# Designing a nanobody against a bacterial DUF6922 protein

The target is a bacterial protein containing a DUF6922 domain. The nanobody addresses a largely helical site with exposed aromatic side chains.

Target sequence: MEQSDNMVSNFIEKFSPHLFWDTDRSKLDWTKHRSYIVERVLEYGLFSDWQLLRSRLSVTEIAKLAKQFRQLDTKTLAFISAISNTPKEEFRCYNTKQSNQPHWNF

Starting nanobody: QVQLVESGGGLVQPGGSLRLSCAASRSLSDFNVMGWYRQAPGKERESVASHLRGGGTYYADSVKGRFTISRDNAKNTVYLQMNSLKPEDTAVYYCTTNEVLARDISWGQGTQVTVSS

Here is the predicted structure of the unmutated complex.
């Protein structure tokens, strides 16, 4: 028919293959695995991978997902914080890093 | 900027082995992805293997089980061990690196690998 189909698996195939070294790319579903894909692009992606992500998600939506990640590299956190205008303190991974600084008694 | 210098290419018979080395001018800890691409005559460059910060490794299906990527942080060097080489592996092999969301991959000048009877 004339309806454009949702080529979710086709869309995922456009990302750099090294992003998904630990899973079968053909089994990834954009809706189901969105947070995983966002994390991989933020940690290991090229700018072209970011552009693909941005074709489906706003910066605000990406930041909302990234706030929940347990761990992000320091450079990654700085990037998403800056571009989304979201303070680093709102990100889960930042609060974990602050609690790990030497603030111990003794 | 990073400078990448490849070595270890050459002519080898089918079934043979080669080990490629790539010396980087900066600490490997600066990069999220380090890897190898190759380009055969008349084909586009393709990713062969990548070593990701945190220990993950990616391999193209055509080389899985035959190639192994590794690194030595103390020497700022990335290696590609290539075993059971086939004529189809004939290509220029490029060492590559990139930082978070780089616009461009950083490329070495390449080293020729020729697998021929």

All structures and outcomes here are computed predictions, and real binding may differ. Numbering is sequential along each chain, not by an antibody scheme.

Initially, the binder's CDR1 and CDR2 loops cover target P17, H18, W21, E43 and Y44, while CDR3 meets a hydrophobic patch including L46, F47, W50 and F79. Each design mutates the baseline, the best design so far.

## R53W + T57M + Y58I

Binder R53 pairs with target D73 and hydrogen-bonds through its backbone to Y44, T57 grazes target W21, and Y58 rests on target P17 and H18. What do three hydrophobic replacements do?

The predicted loss is large, with no reliable pose. Losing the salt bridge or tyrosine ring may contribute.

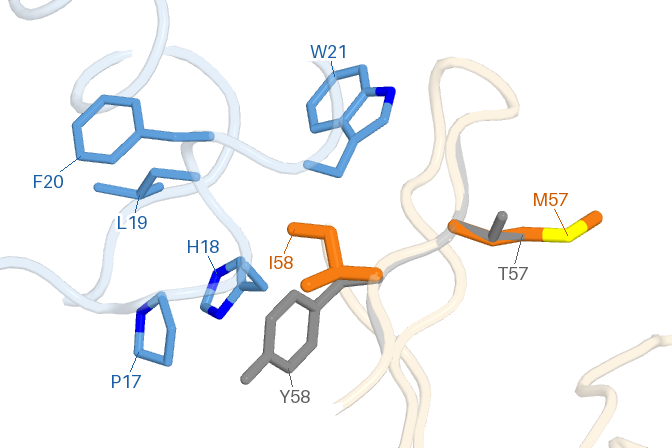
Y58I and T57M are overlaid on the earlier pose near target P17, H18 and W21, with old side chains gray, new ones orange and target residues blue. Dashes in these pictures mark polar contacts in a single prediction; the description keeps to bonds found in a majority of the models.

## T57P

Binder T57 only brushes target W21. Does proline here matter?

The design is expected to be a stronger binder and becomes the baseline. P57 stays peripheral, but binder G55 gains a backbone hydrogen bond to target Y44, and binder Y58 and V100 reach target W21 and E43, respectively. Proline may act by repositioning its neighbors.

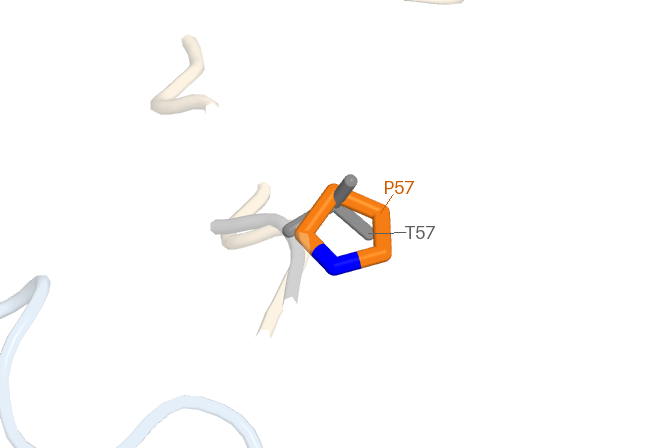
T57P is shown with no target residue close enough to draw.

## G56D + P57L

Binder G56 and P57 both skim target W21. How do aspartate and leucine compare?

They give a predicted gain and are carried forward. D56 packs against W21 and hydrogen-bonds to it, plausibly through the indole NH, while L57 stays marginal. The pose shifts: binder R53 and G55 lose their backbone bonds to target Y44, N98 bonds to the target's G45 backbone, and V100 moves from target E43 to K75.

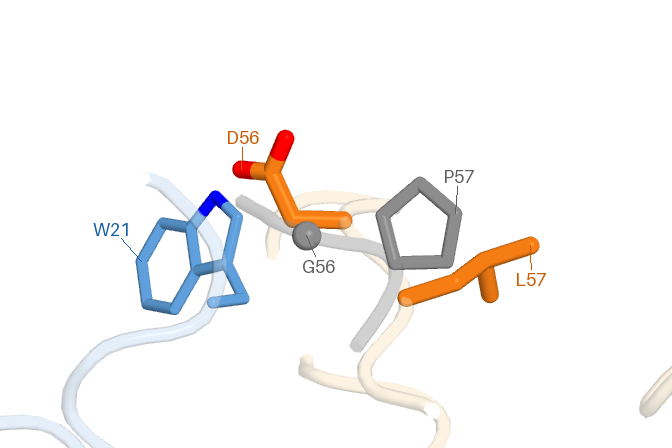
G56D and P57L appear beside target W21.

## A102R

Binder A102 lies at the edge of target F47. What happens with a long, charged side chain?

By the model, binding is less likely. R102 finds no steady partner, although binder L101 gains target K75. The arginine may add bulk and charge without compensation.

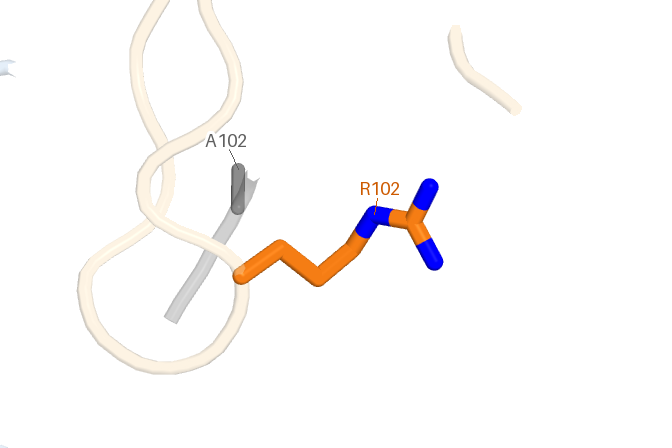
A102R is shown with no target residue in drawing range.

## D56G + L101F + A102R

Binder D56 bonds to target W21, L101 rests on target F79, and A102 brushes target F47. How does this combination fare?

It is expected to be a much weaker binder. In a shifted pose, F101 meets target K75, T76 and F79, but R102 has no stable contact. The hydrogen bonds to target W21 and G45 disappear, which may outweigh the added packing.

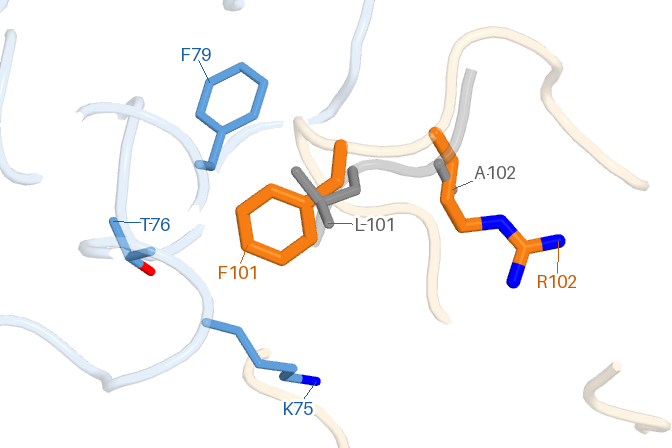
L101F and A102R are shown with target K75, T76 and F79.

## L57T + L101F + A102R

Binder L57 grazes target W21, while L101 and A102 border target F79 and F47. What if the same CDR3 mutations come with D56 intact?

The predicted loss is again large. The pose shifts, F101 lies against target K75, T76 and F79, and R102 remains unpartnered. Binder N98 loses its bond to target G45 and I105 leaves target L46, suggesting a poorly seated CDR3.

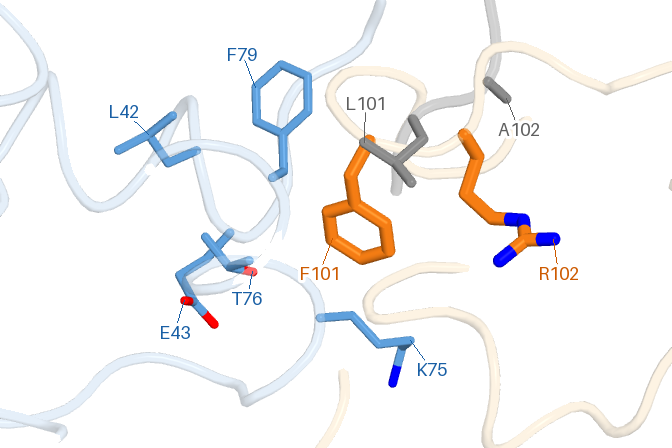
L101F and A102R appear with target L42, E43, K75, T76 and F79.

## V33K + R53L + R103T

Binder V33 sits against target H18 and Y44, R53 pairs with target E43 and D73, and R103 leans on target F47. What follows from redistributing positive charge?

Binding becomes far less likely by the model, which finds no dependable pose. Burying lysine and removing salt bridges are both plausible costs.

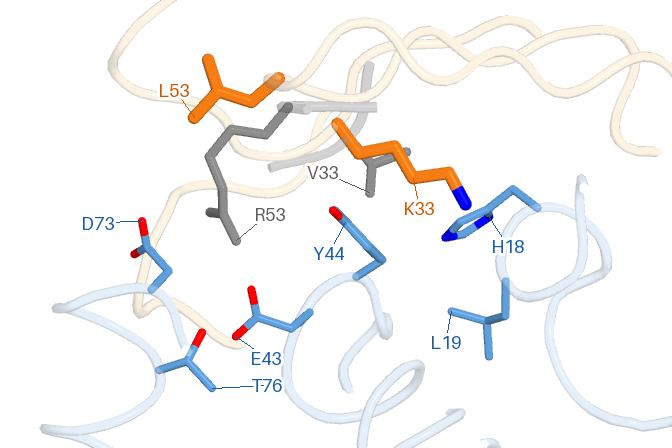
R53L and V33K are overlaid on the earlier pose near target H18, E43, Y44 and D73.

## N32S + R103V

Binder N32 bonds to the target's E43 backbone and touches Y44, while R103 contacts target F47. What do shorter side chains do?

They bring a large predicted loss. S32 keeps the hydrogen bond but not the packing, V103 scarcely reaches F47, and binder D56 loses its bond to target W21. Extra packing by binder L101 apparently cannot compensate.

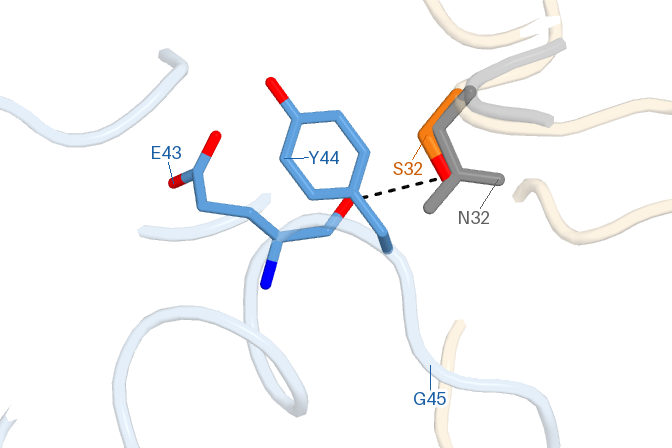
N32S is shown beside target E43, Y44 and G45.

## S50T + L52D + D56E

Binder S50 touches target H18, L52 nestles among target H18, W21 and Y44, and D56 bonds to that tryptophan. How does a more acidic CDR2 fare?

A much weaker binder is expected, and no clear pose emerges. Placing charge in leucine's aromatic surroundings is a likely cause, though it is not tested alone.

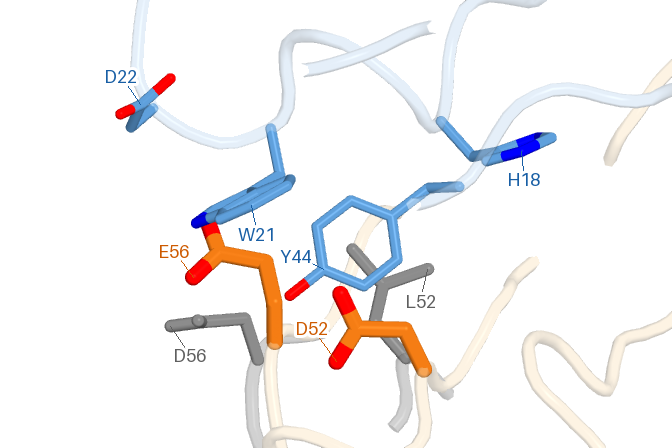
L52D and D56E are overlaid on the earlier pose near target H18, W21, D22 and Y44.

## V33L + S50A + D56L

Binder V33 contacts target H18 and Y44, S50 shares that histidine, and D56 bonds to target W21. Do these rings prefer more hydrophobic partners?

Here the result is a large predicted loss. L33 keeps only H18, A50 has no steady contact, and L56 packs against W21 without the hydrogen bond. Shape and polar contacts seem to matter more than hydrophobicity alone.

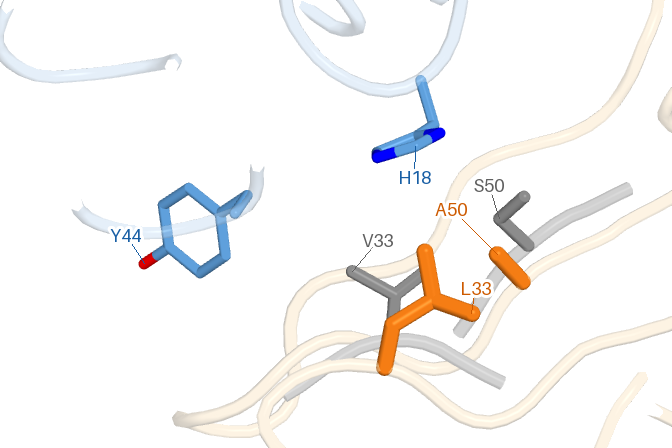
V33L and S50A appear beside target H18 and Y44.

## R53S + D56S + Y58L

Binder R53 pairs with target E43 and D73, D56 bonds to target W21, and Y58 spans target P17, H18 and W21. What if all three shrink?

The model rates binding far less likely and cannot place the nanobody reliably. Smaller residues probably give up both polar contacts and ring packing.

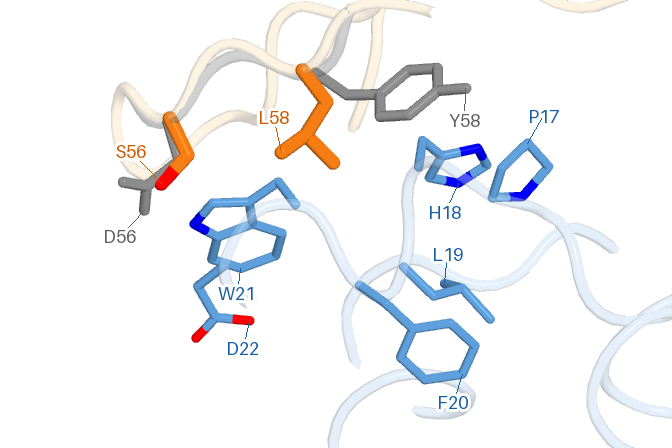
Y58L and D56S are overlaid on the earlier pose near target P17, H18 and W21.

## L52F + Y58K

Binder L52 and Y58 share target H18 and W21, also touching Y44 and P17, respectively. What comes of adding one ring and removing another?

The predicted loss is large, and the pose is uncertain. Phenylalanine may crowd the site, while lysine lacks tyrosine's flat face.

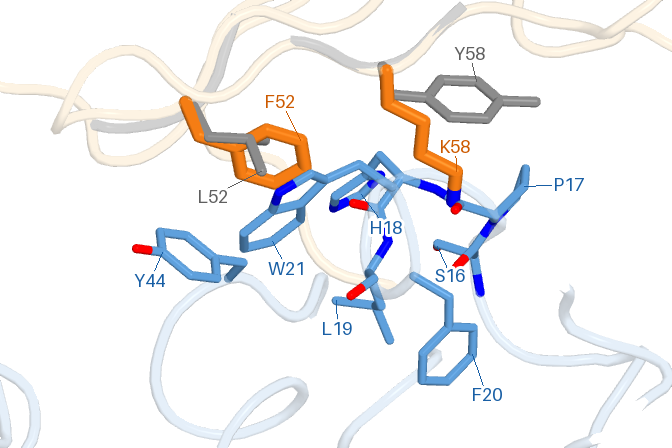
Y58K and L52F are overlaid on the earlier pose near target P17, H18, W21 and Y44.

## N98Y + A102Y

Binder N98 bonds to the target's G45 backbone and touches L46, while A102 skims target F47. How do two tyrosines fit?

This design is expected to be a far weaker binder. Y98 keeps both interactions and adds packing on G45, while Y102 finds no lasting partner. These contacts do not explain the drop.

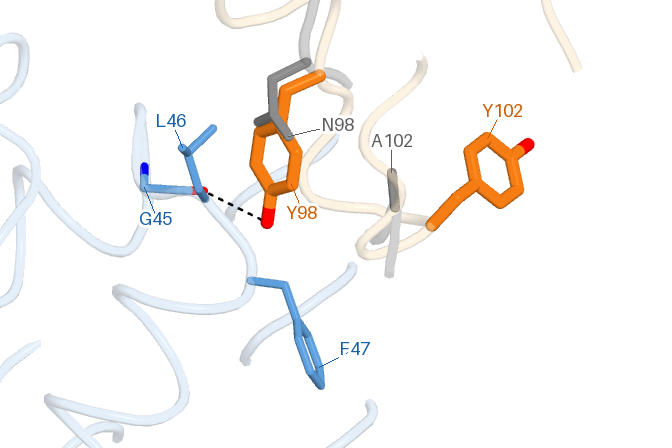
N98Y and A102Y are shown with target G45, L46 and F47.

## D56A + I105A

Binder D56 bonds to target W21, and I105 rests on target L46. What does trimming both to alanine do?

It produces a large predicted loss. The pose shifts, A56 touches W21 without bonding, and A105 loses L46. Either missing interaction could contribute.

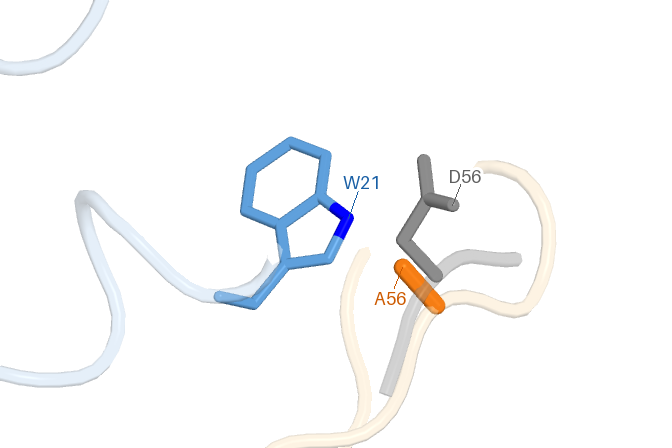
D56A appears beside target W21.

## S50T + Y58K + I105Y

Binder S50 meets target H18, Y58 covers target P17, H18 and W21, and I105 contacts target L46. What if both patches get new partners?

Modelled binding is much less likely, with no trustworthy pose. Every design replacing Y58 ends this way, suggesting its ring matters, although other mutations always accompany the change.

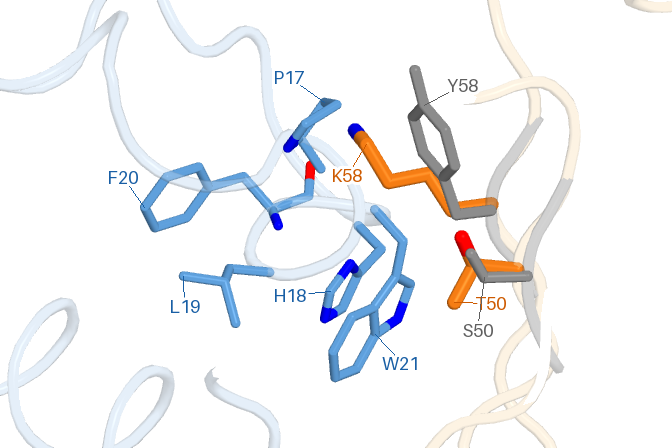
Y58K and S50T are overlaid on the earlier pose near target P17, H18 and W21.

## V100S + L101F + A102R

Binder V100 contacts target K75, L101 rests on target F79, and A102 grazes target F47. How do phenylalanine and arginine behave next to serine?

The design is expected to be a stronger binder and becomes the baseline. F101 settles among target L42, G45, W50, T76 and F79, making a backbone-to-backbone hydrogen bond with G45, which S100 only brushes. R102 lies along target K75 and F79. Binder G54 gains a backbone bond to target Y44, while R53 loses its salt bridge to target D73.

L101F + A102R accompanies large predicted losses in the earlier designs, so serine may let the loop seat differently. Those designs also alter CDR2, however, so its role is not isolated.

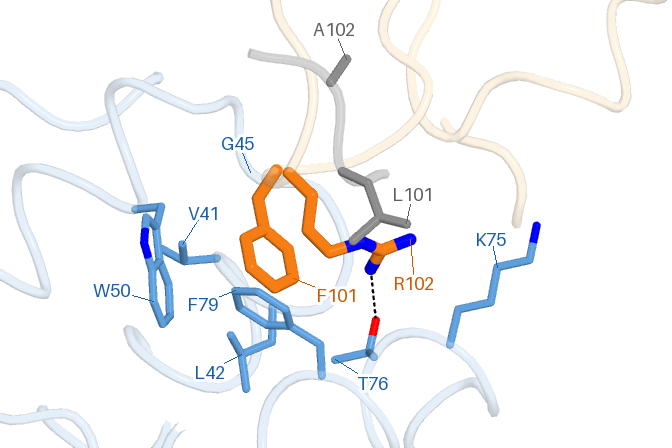
L101F and A102R are shown near target L42, G45, W50, K75 and F79, with the old binder overlaid on the new pose.

## N32Y + V33L + F101L

Binder N32 bonds to the target's E43 backbone, V33 touches target H18 and Y44, and F101 occupies the patch around target W50 and F79. What follows from larger CDR1 residues and a return to leucine?

A large predicted loss follows, without a credible pose. Crowding in CDR1 and reduced CDR3 packing are possible reasons.

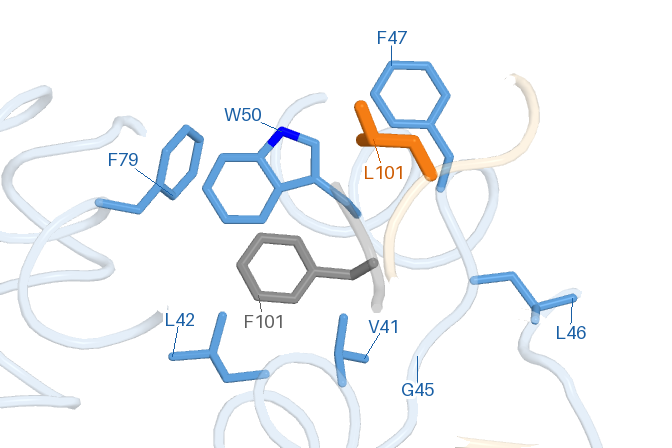
F101L is overlaid on the earlier pose near target L42, G45, W50 and F79.

## What this target wants from a binder

The best design carries G56D + T57L + V100S + L101F + A102R and is expected to be a much stronger binder than the start, with a confidently predicted interface.

Final nanobody: QVQLVESGGGLVQPGGSLRLSCAASRSLSDFNVMGWYRQAPGKERESVASHLRGGDLYYADSVKGRFTISRDNAKNTVYLQMNSLKPEDTAVYYCTTNESFRRDISWGQGTQVTVSS

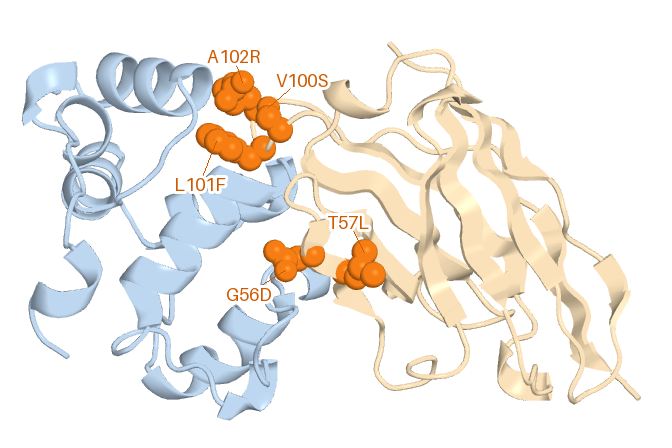
The final complex shows the target in pale blue, the binder in pale orange and side chains that differ from the start as orange spheres.

Around target H18, W21 and Y44, the predictions favor compact hydrophobic residues at binder V33 and L52, a small polar S50, an aromatic Y58 and a hydrogen-bond acceptor at D56. Binder N32 and G54 add hydrogen bonds to target E43 and Y44.

On the patch around target W50 and F79, they favor an aromatic binder F101 flanked by S100 and R102, taken as a set, with binder N98 and I105 against target L46.

They disfavor designs that put charge at binder position 33 or 52, replace Y58 or D56, or introduce R102 alone. Most of this evidence comes from combined mutations, so it supports these groupings more firmly than any single residue.